# Refining a nanobody around a target leucine

A leucine on a loop of the target, the betaproteobacterial bifunctional adenosylcobalamin biosynthesis protein, sat among several side chains of the starting nanobody. All structures and outcomes here were computed, and none has been tested experimentally.

Target sequence: MHELILGGGKSGKSRCAELRAKDWLQVSGQRALLIATATPGDDEMRERIARHREQRALHVPDLQTLEVSDDLPAALREWCAPQRLVIVDCLTVWLTQRLMPMVGPRLDEPTWLQQQADLCDALRNAMGPVVLVSNEIGMGVAPLGSEVRRYLDALGTLHQLVATFCERVTLMVAGIEMKVKE

Starting nanobody: QVQLQESGGGLVQAGESLRLSCAASGGTSSILAMGWFRQAPGKEREFVASIIVINGRTYAMDFVKGRFTISRDNSKNTLYLQMNSLKPEDTAVYYCAALDLDNLGLPPEEQLYWGQGTQVTVSS

The two are predicted to dock like this:
């Protein structure tokens, strides 16, 4: 069973995912892994991941963390297993890395469609549950030109596509779960 | 929280150039894009140009295309607007703005962090 958790900044979306792992780990023999997506060479992002790891160790000590900056589908294929809950935090950073890489040209549409298909294939064939965290964008977007709009349209499309592989979709509002799909 | 501070405005004559700067500080790791807006007296604030932080791609409105260039210095966390061939119509307060990925769930008007603005005056 897969779940997509959406929310804004400080909505509690990452905490919600951590609570899923805490509940999952109540069963003897079950494991949990958080995949932290990251931008290569981004020191502020590394500090943020380290702070989150410290907080998680206090509240969910058996939740392991793996940093992934490029091939999220491969990480899902490697680490998903029947007794392992895998959390992806978050789709937004992964999309940024795929669609707008730091080095080289913007990803062309056929290549981006293939990378989306690769993620969907990894989710479809996953041998265990995946919880995906991402940013909610349903209120529209600020008018910062065509490149920003193109990015946010792609994120919305990715959310719709990923949601078709999730049995549950949750929107976090002020730390409260709202069931959008179950 | 992201803080933005503009500088570089001033009084110039038509045809001259100015370079605006915007220093960004305070939790910038989730910023997707930065940009410049301007507001002339009695008019609505209008978008001028933007840059995607991670890859450097830029966009500028047609009314400044070819004259204004947006850029960013990653090492200084500073956004620039190089304004060439200035016209009296470019007279405005120029604002730096930043789009934070964490604010995407908010109404569009609340998604941007704003600087305090810097005055550009172009005399004929």
């Amino acid at each position: 069973m897969h779940e997509l958790i959406l929310g804004g900044g400080k909505s509690g979306k990452s905490r919600c995912a951590e609570l899923r792992a805490k509940d999952w780990l109540q069963v003897s023999g079950q494991r949990a892994l958080l995949i932290a997506t990251a931008t290569p060479g981004d020191d502020e992002m590394r500090e943020r991941i380290a702070r989150h790891r410290e907080q998680r160790a206090l509240h969910v000590p058996d939740l392991q963390t793996l940093e992934v900056s490029d091939d999220l589908p491969a990480a899902l294929r490697e680490w998903c297993a029947p007794q392992r809950l895998v959390i992806v935090d978050c789709l937004t950073v992964w999309l940024t890395q795929r669609l707008m890489p730091m080095v080289g040209p913007r990803l062309d549409e056929p290549t981006w469609l293939q990378q989306q298909a690769d993620l969907c294939d990894a989710l479809r064939n996953a041998m265990g549950p995946v919880v995906l965290v991402s940013n909610e964008i349903g209120m529209g977007v600020a008018p910062l030109g065509s490149e920003v709009r193109r990015y946010l349209d792609a994120l919305g499309t990715l959310h719709q596509l990923v949601a078709t592989f999730c049995e549950r979709v949750t929107l976090m509002v002020a730390g409260i779960e709202m069931k959008v799909k179950e | 929280q992201v803080q933005l501070q503009e500088s570089g405005g001033g009084l110039v004559q038509a045809g001259e150039s100015l370079r605006l700067s915007c220093a960004a500080s305070g939790g910038t790791s989730s910023i997707l894009a930065m940009g410049w807006f301007r507001q002339a007296p009695g008019k609505e604030r209008e978008f001028v140009a933007s840059i995607i932080v991670i890859n450097g791609r830029t966009y500028a409105m047609d009314f400044v295309k070819g004259r204004f260039t947006i850029s960013r210095d990653n090492s200084k966390n500073t956004l620039y607007l190089q304004m060439n061939s200035l016209k009296p119509e470019d007279t405005a307060v120029y604002y730096c703005a930043a789009l934070d990925l964490d604010n995407l769930g908010l109404p569009p008007e609340e998604q941007l962090y704003w600087g305090q603005g810097t005055q550009v005056t172009v005399s004929s």

Residues are numbered sequentially along each chain, not by an antibody scheme. That leucine, Leu144, met the binder's framework, CDR2 and CDR3. Each variant was made from, and compared with, the best design so far, called the template.

## 1. Ala33→Met and Gln111→Val

Applied together, Ala33→Met and Gln111→Val were predicted to be highly detrimental to binding. CDR1's Ala33 had grazed the target's Leu144 and Val148, while CDR3's Gln111 hydrogen-bonded to the backbone of its Gly140 and Ala142. Methionine needs more room and valine cannot form those side-chain bonds, but without a reliable pose neither could be blamed.

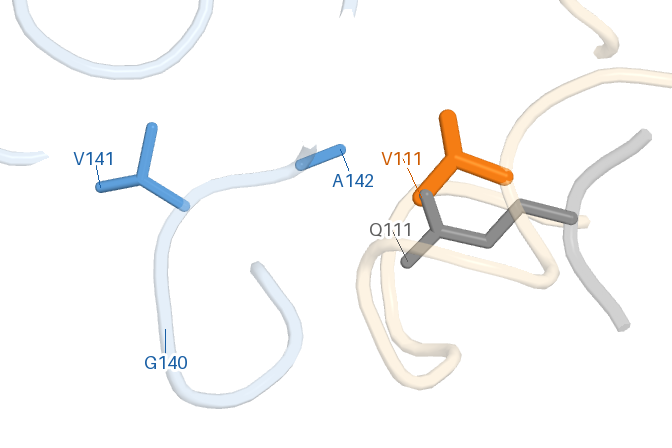
Gln111→Val beside the target's Gly140, Val141 and Ala142, with the old side chain gray, the new one orange and target residues blue. Here and below, any dashes link polar atoms that lie close in one sampled model; the description keeps to bonds found in a majority of the models.

## 2. Ala33→Phe and Ile52→Arg

The variant with Ala33→Phe and Ile52→Arg had lower predicted affinity. CDR2's Ile52 had rested against the target's Met100, Glu147 and Val148. A charge on this partly greasy surface, or a ring in place of alanine, may have fitted poorly; the complex was too uncertain to tell.

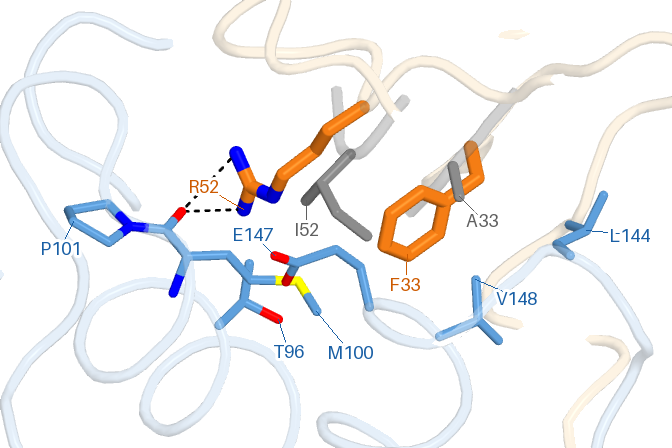
Ile52→Arg and Ala33→Phe near the target's Met100, Leu144, Glu147 and Val148.

## 3. Arg57→Tyr

Arg57→Tyr seemed to leave predicted affinity about where it was. CDR2's Arg57 had lain near the target's like-charged Arg106. Tyrosine removed that repulsion and bonded to the target's Gly104 backbone, but gave up contact with its Glu147. The binder's Ile52 and Asp102 also lost packing, so gains and losses may have cancelled. The starting design remained the template.

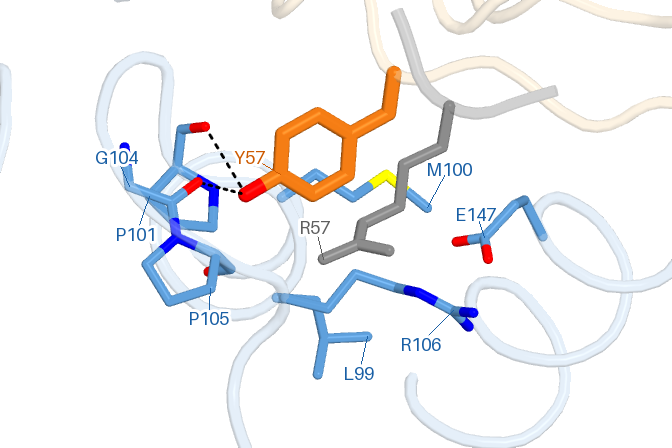
Arg57→Tyr near the target's Gly104, Arg106 and Glu147.

## 4. Leu99→Tyr and Leu104→Glu

Leu99→Tyr with Leu104→Glu was predicted to harm binding severely. Both CDR3 leucines had covered hydrophobic target residues: Leu99 met Leu144, and Leu104 met Ile137 and Leu152. No dependable pose emerged, though a larger ring or a buried carboxylate could each have disturbed this packing.

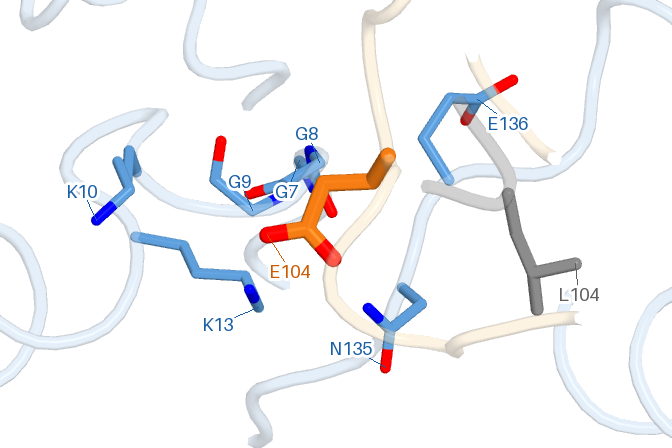
Leu104→Glu, laid onto the template's pose, near the target's Lys13, Asn135 and Glu136.

## 5. Ile52→Lys and Asp102→Tyr

Combining Ile52→Lys and Asp102→Tyr greatly reduced modelled affinity. Position 52 again received a charge beside the target's Met100 and Val148. CDR3's Asp102 had paired backbone to backbone with the target's Gly9, a close approach that might not admit tyrosine. The binder could not be placed with confidence.

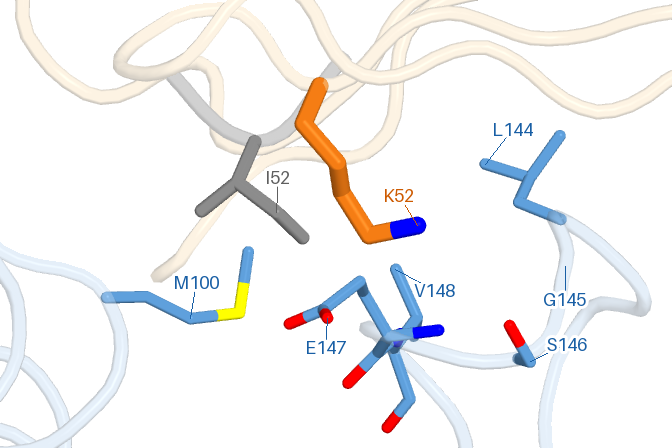
Ile52→Lys near the target's Met100, Glu147 and Val148.

## 6. Thr28→His and Gly35→Trp

Thr28→His and Gly35→Trp appeared to leave predicted affinity far lower. In CDR1, Thr28 had hydrogen-bonded to the target's Glu44, and Gly35 had just brushed its Leu144. Tryptophan could have crowded that leucine, but the pose was unresolved and the histidine may also have mattered.

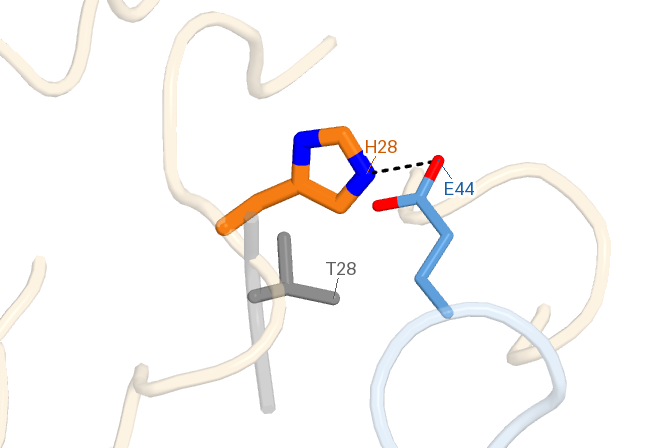
Thr28→His beside the target's Glu44.

## 7. Gln111→His

Gln111→His was predicted to be roughly neutral for binding. Histidine lost glutamine's bonds to the target backbone and only skimmed its Gly140 to Ala142. New contacts perhaps compensated: the binder's Leu32, Asp102 and Leu104 engaged the target's Met100, Asn135 and Gly138, respectively. The template was unchanged.

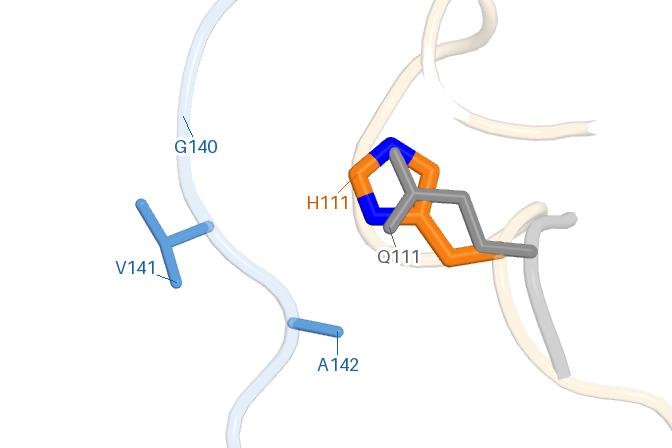
Gln111→His beside the target's Gly140, Val141 and Ala142.

## 8. Ser29→Tyr and Ile54→Thr

The variant carrying Ser29→Tyr and Ile54→Thr had higher predicted affinity. In CDR1, serine had touched the target's Glu44, whereas tyrosine lay against its Arg48, a good partner for an aromatic ring. In CDR2, threonine traded isoleucine's packing on the target's Thr96 and Met100 for a hydrogen bond to the Met100 backbone. Either could have helped, and both entered the template.

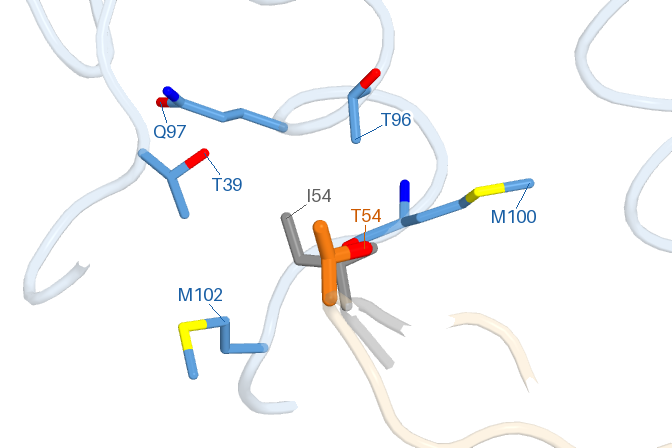
Ile54→Thr near the target's Thr96, Met100 and Met102.

## 9. Pro107→Ser

Pro107→Ser seemed to raise predicted affinity. CDR3's proline had leaned on the target's Met139, while serine made no lasting contact. The three contacts gained in variant 7 reappeared, perhaps because a more flexible loop settled differently. They had brought no net gain there, so they do not fully explain this result. Ser107 was carried forward.

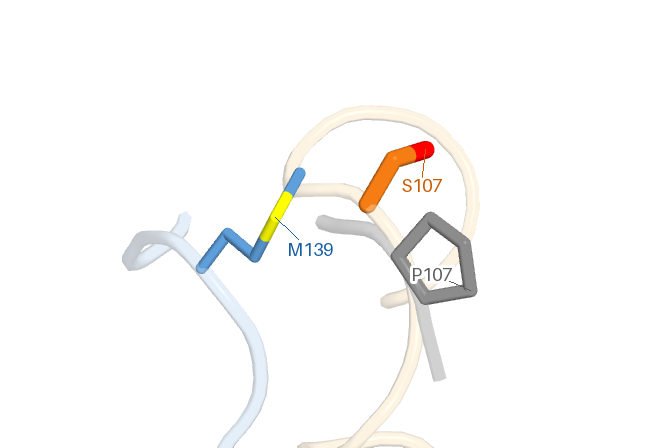
Pro107→Ser beside the target's Met139.

## 10. Arg57→His and Gly105→Ser

Together, Arg57→His and Gly105→Ser were predicted to benefit binding. Histidine, usually uncharged, relieved the repulsion from the target's Arg106 and hydrogen-bonded to its Glu147. CDR3's Ser105 kept glycine's backbone bond to the target's Glu136 and added packing there. Since tyrosine at 57 had been neutral, removing the charge was probably not the whole explanation. Both replacements joined the template, their contributions unseparated.

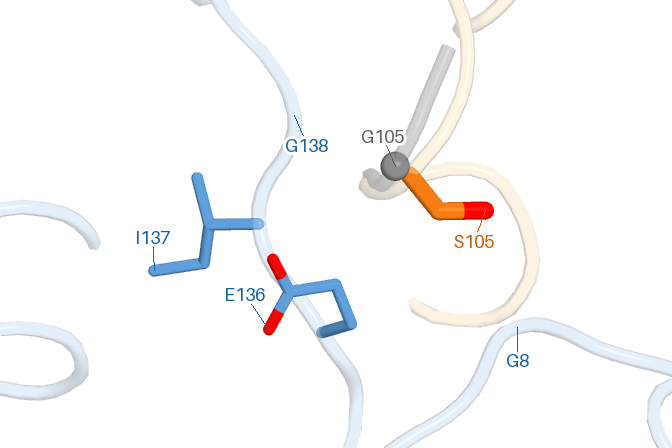
Gly105→Ser near the target's Glu136, Ile137 and Gly138.

## 11. Ser50→Val

Ser50→Val was an affinity-reducing replacement in the prediction. CDR2's serine had both touched the target's Leu144 and hydrogen-bonded to its backbone. Valine kept only the packing, and the binder's Thr54 and Tyr59 lost contacts too. Even beside a hydrophobic residue, a small hydroxyl apparently served better.

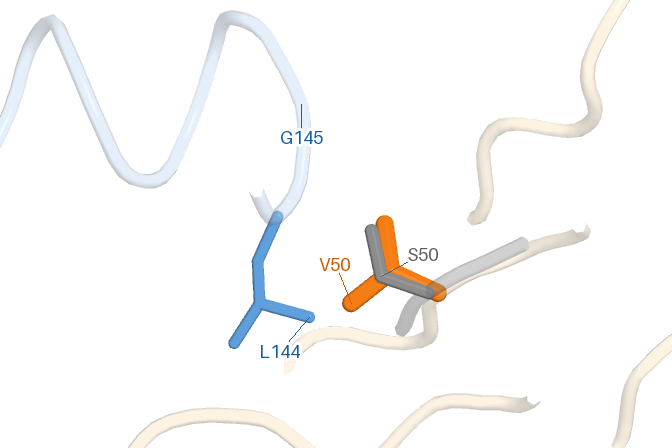
Ser50→Val beside the target's Leu144 and Gly145.

## 12. Asp102→Asn and Leu106→Phe

Asp102→Asn with Leu106→Phe appeared to leave modelled affinity lower. Asparagine preserved the backbone pairing with the target's Gly9 but lost aspartate's bond to its Asn135. Phenylalanine, replacing a CDR3 leucine with no stable contact, hardly reached the target's Gly138 and Met139. The binder's Leu112 also slipped off the target's Leu144, so the added bulk seemingly bought little.

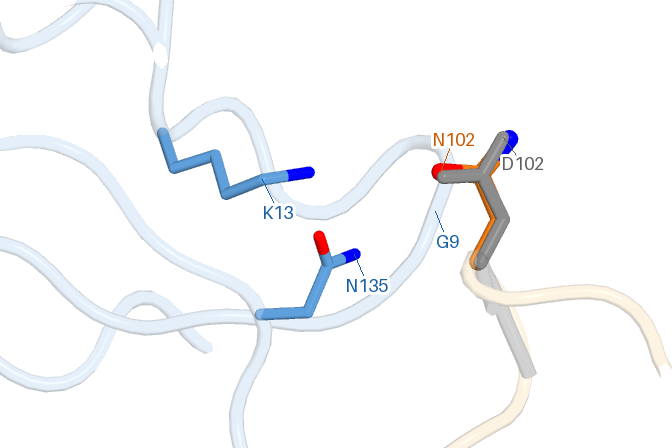
Asp102→Asn near the target's Gly9, Lys13 and Asn135.

## 13. Ala33→Ser and Ser105→His

Ala33→Ser and Ser105→His were predicted to be very damaging to binding, with no trustworthy pose. Histidine may have been too large where Ser105 hugged the target's Glu136, or serine too polar near its Leu144 and Val148. Position 33 was never changed alone, so its role stayed uncertain.

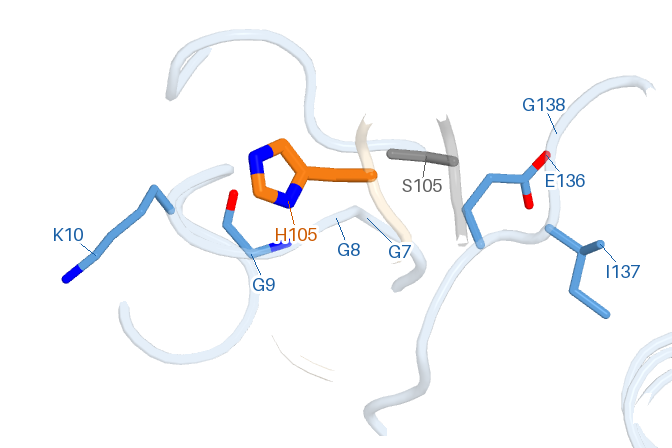
Ser105→His, laid onto the template's pose, near the target's Gly9, Glu136 and Gly138.

## 14. Ser50→Arg and Leu99→Ile

The variant with Ser50→Arg and Leu99→Ile had much lower predicted affinity and no convincing pose. Both original side chains had touched the target's Leu144. Arginine put a long, charged group in place of the small hydroxyl, while isoleucine branches closer to the backbone than leucine. Either might have spoiled the fit.

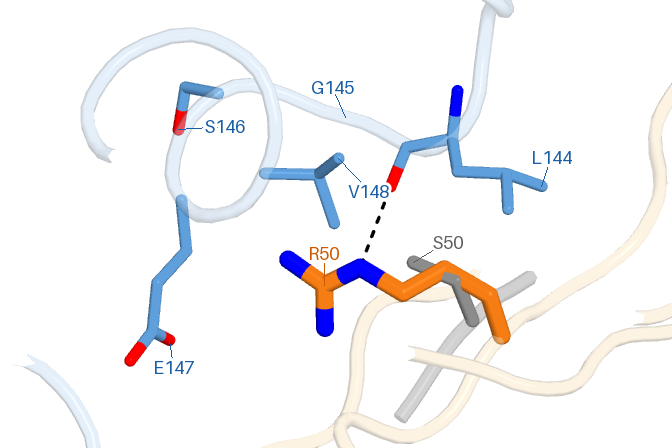
Ser50→Arg near the target's Leu144, Gly145 and Glu147.

## 15. Gly27→Leu and Tyr59→Leu

Gly27→Leu and Tyr59→Leu seemed to lower predicted affinity. Leu27 in CDR1 still only grazed the target's Glu44, and Leu59 in CDR2 still covered its Gly145. However, the binder's Thr28 lost its hydrogen bonds to Glu44, and Tyr29 left that residue too. Replacing a flexible glycine may have shifted CDR1, at a cost that new packing on the target's Arg48 and Val93 did not repay.

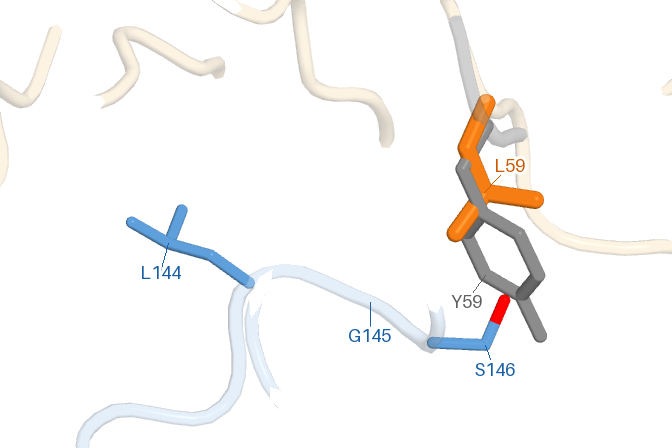
Tyr59→Leu near the target's Leu144, Gly145 and Ser146.

## 16. Leu99→Gln

On its own, Leu99→Gln was predicted to be highly detrimental to binding. Glutamine still lay against the target's Leu144, so lost contact was not the explanation. More likely, a polar amide was costly to bury against hydrocarbon.

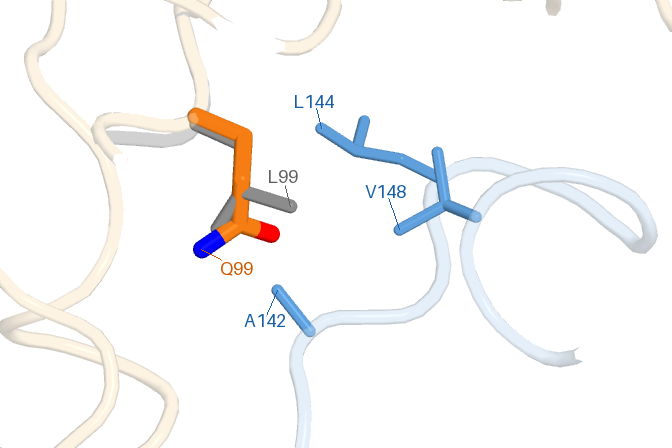
Leu99→Gln near the target's Ala142, Leu144 and Val148.

## The resulting design

Variant 10 was the best overall, carrying Ser29→Tyr, Ile54→Thr, Arg57→His, Gly105→Ser and Pro107→Ser. Its predicted binding was far better than the start's, with moderate confidence in the interface.

Final nanobody: QVQLQESGGGLVQAGESLRLSCAASGGTYSILAMGWFRQAPGKEREFVASIIVTNGHTYAMDFVKGRFTISRDNSKNTLYLQMNSLKPEDTAVYYCAALDLDNLSLSPEEQLYWGQGTQVTVSS

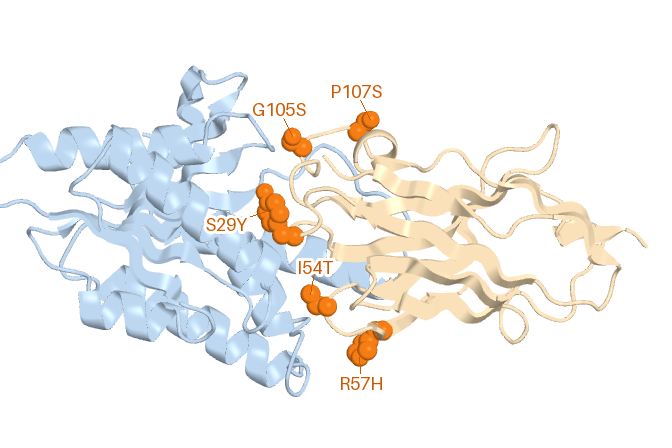
The final complex, with the target pale blue, the binder pale orange and side chains differing from the start as orange spheres.

## What this target wants

The predictions favor enclosing the target's Leu144 with hydrophobic side chains, here the binder's Phe37, Phe47, Leu99 and Leu112, while a small hydroxyl at 50 bonds to its backbone. Binder Leu32, Ile52, Leu101 and Leu104 extended the packing over the target's Met100, Tyr151, Ile137 and Leu152.

Around that core, the favored design used well-placed polar groups: Thr28 and Tyr29 for the target's Glu44 and Arg48, Thr54 for its Met100 backbone, His57 for its Glu147, and Asp102 for its Asn135. Serine suited CDR3 positions 105 and 107, and 111 accepted glutamine or histidine.

The clearest things to avoid are a polar amide at binder position 99 and loss of the hydroxyl at 50. On weaker evidence from paired replacements, the predictions also disfavor bulk at 27, 33, 35 and 105, and charge at 52 and 104.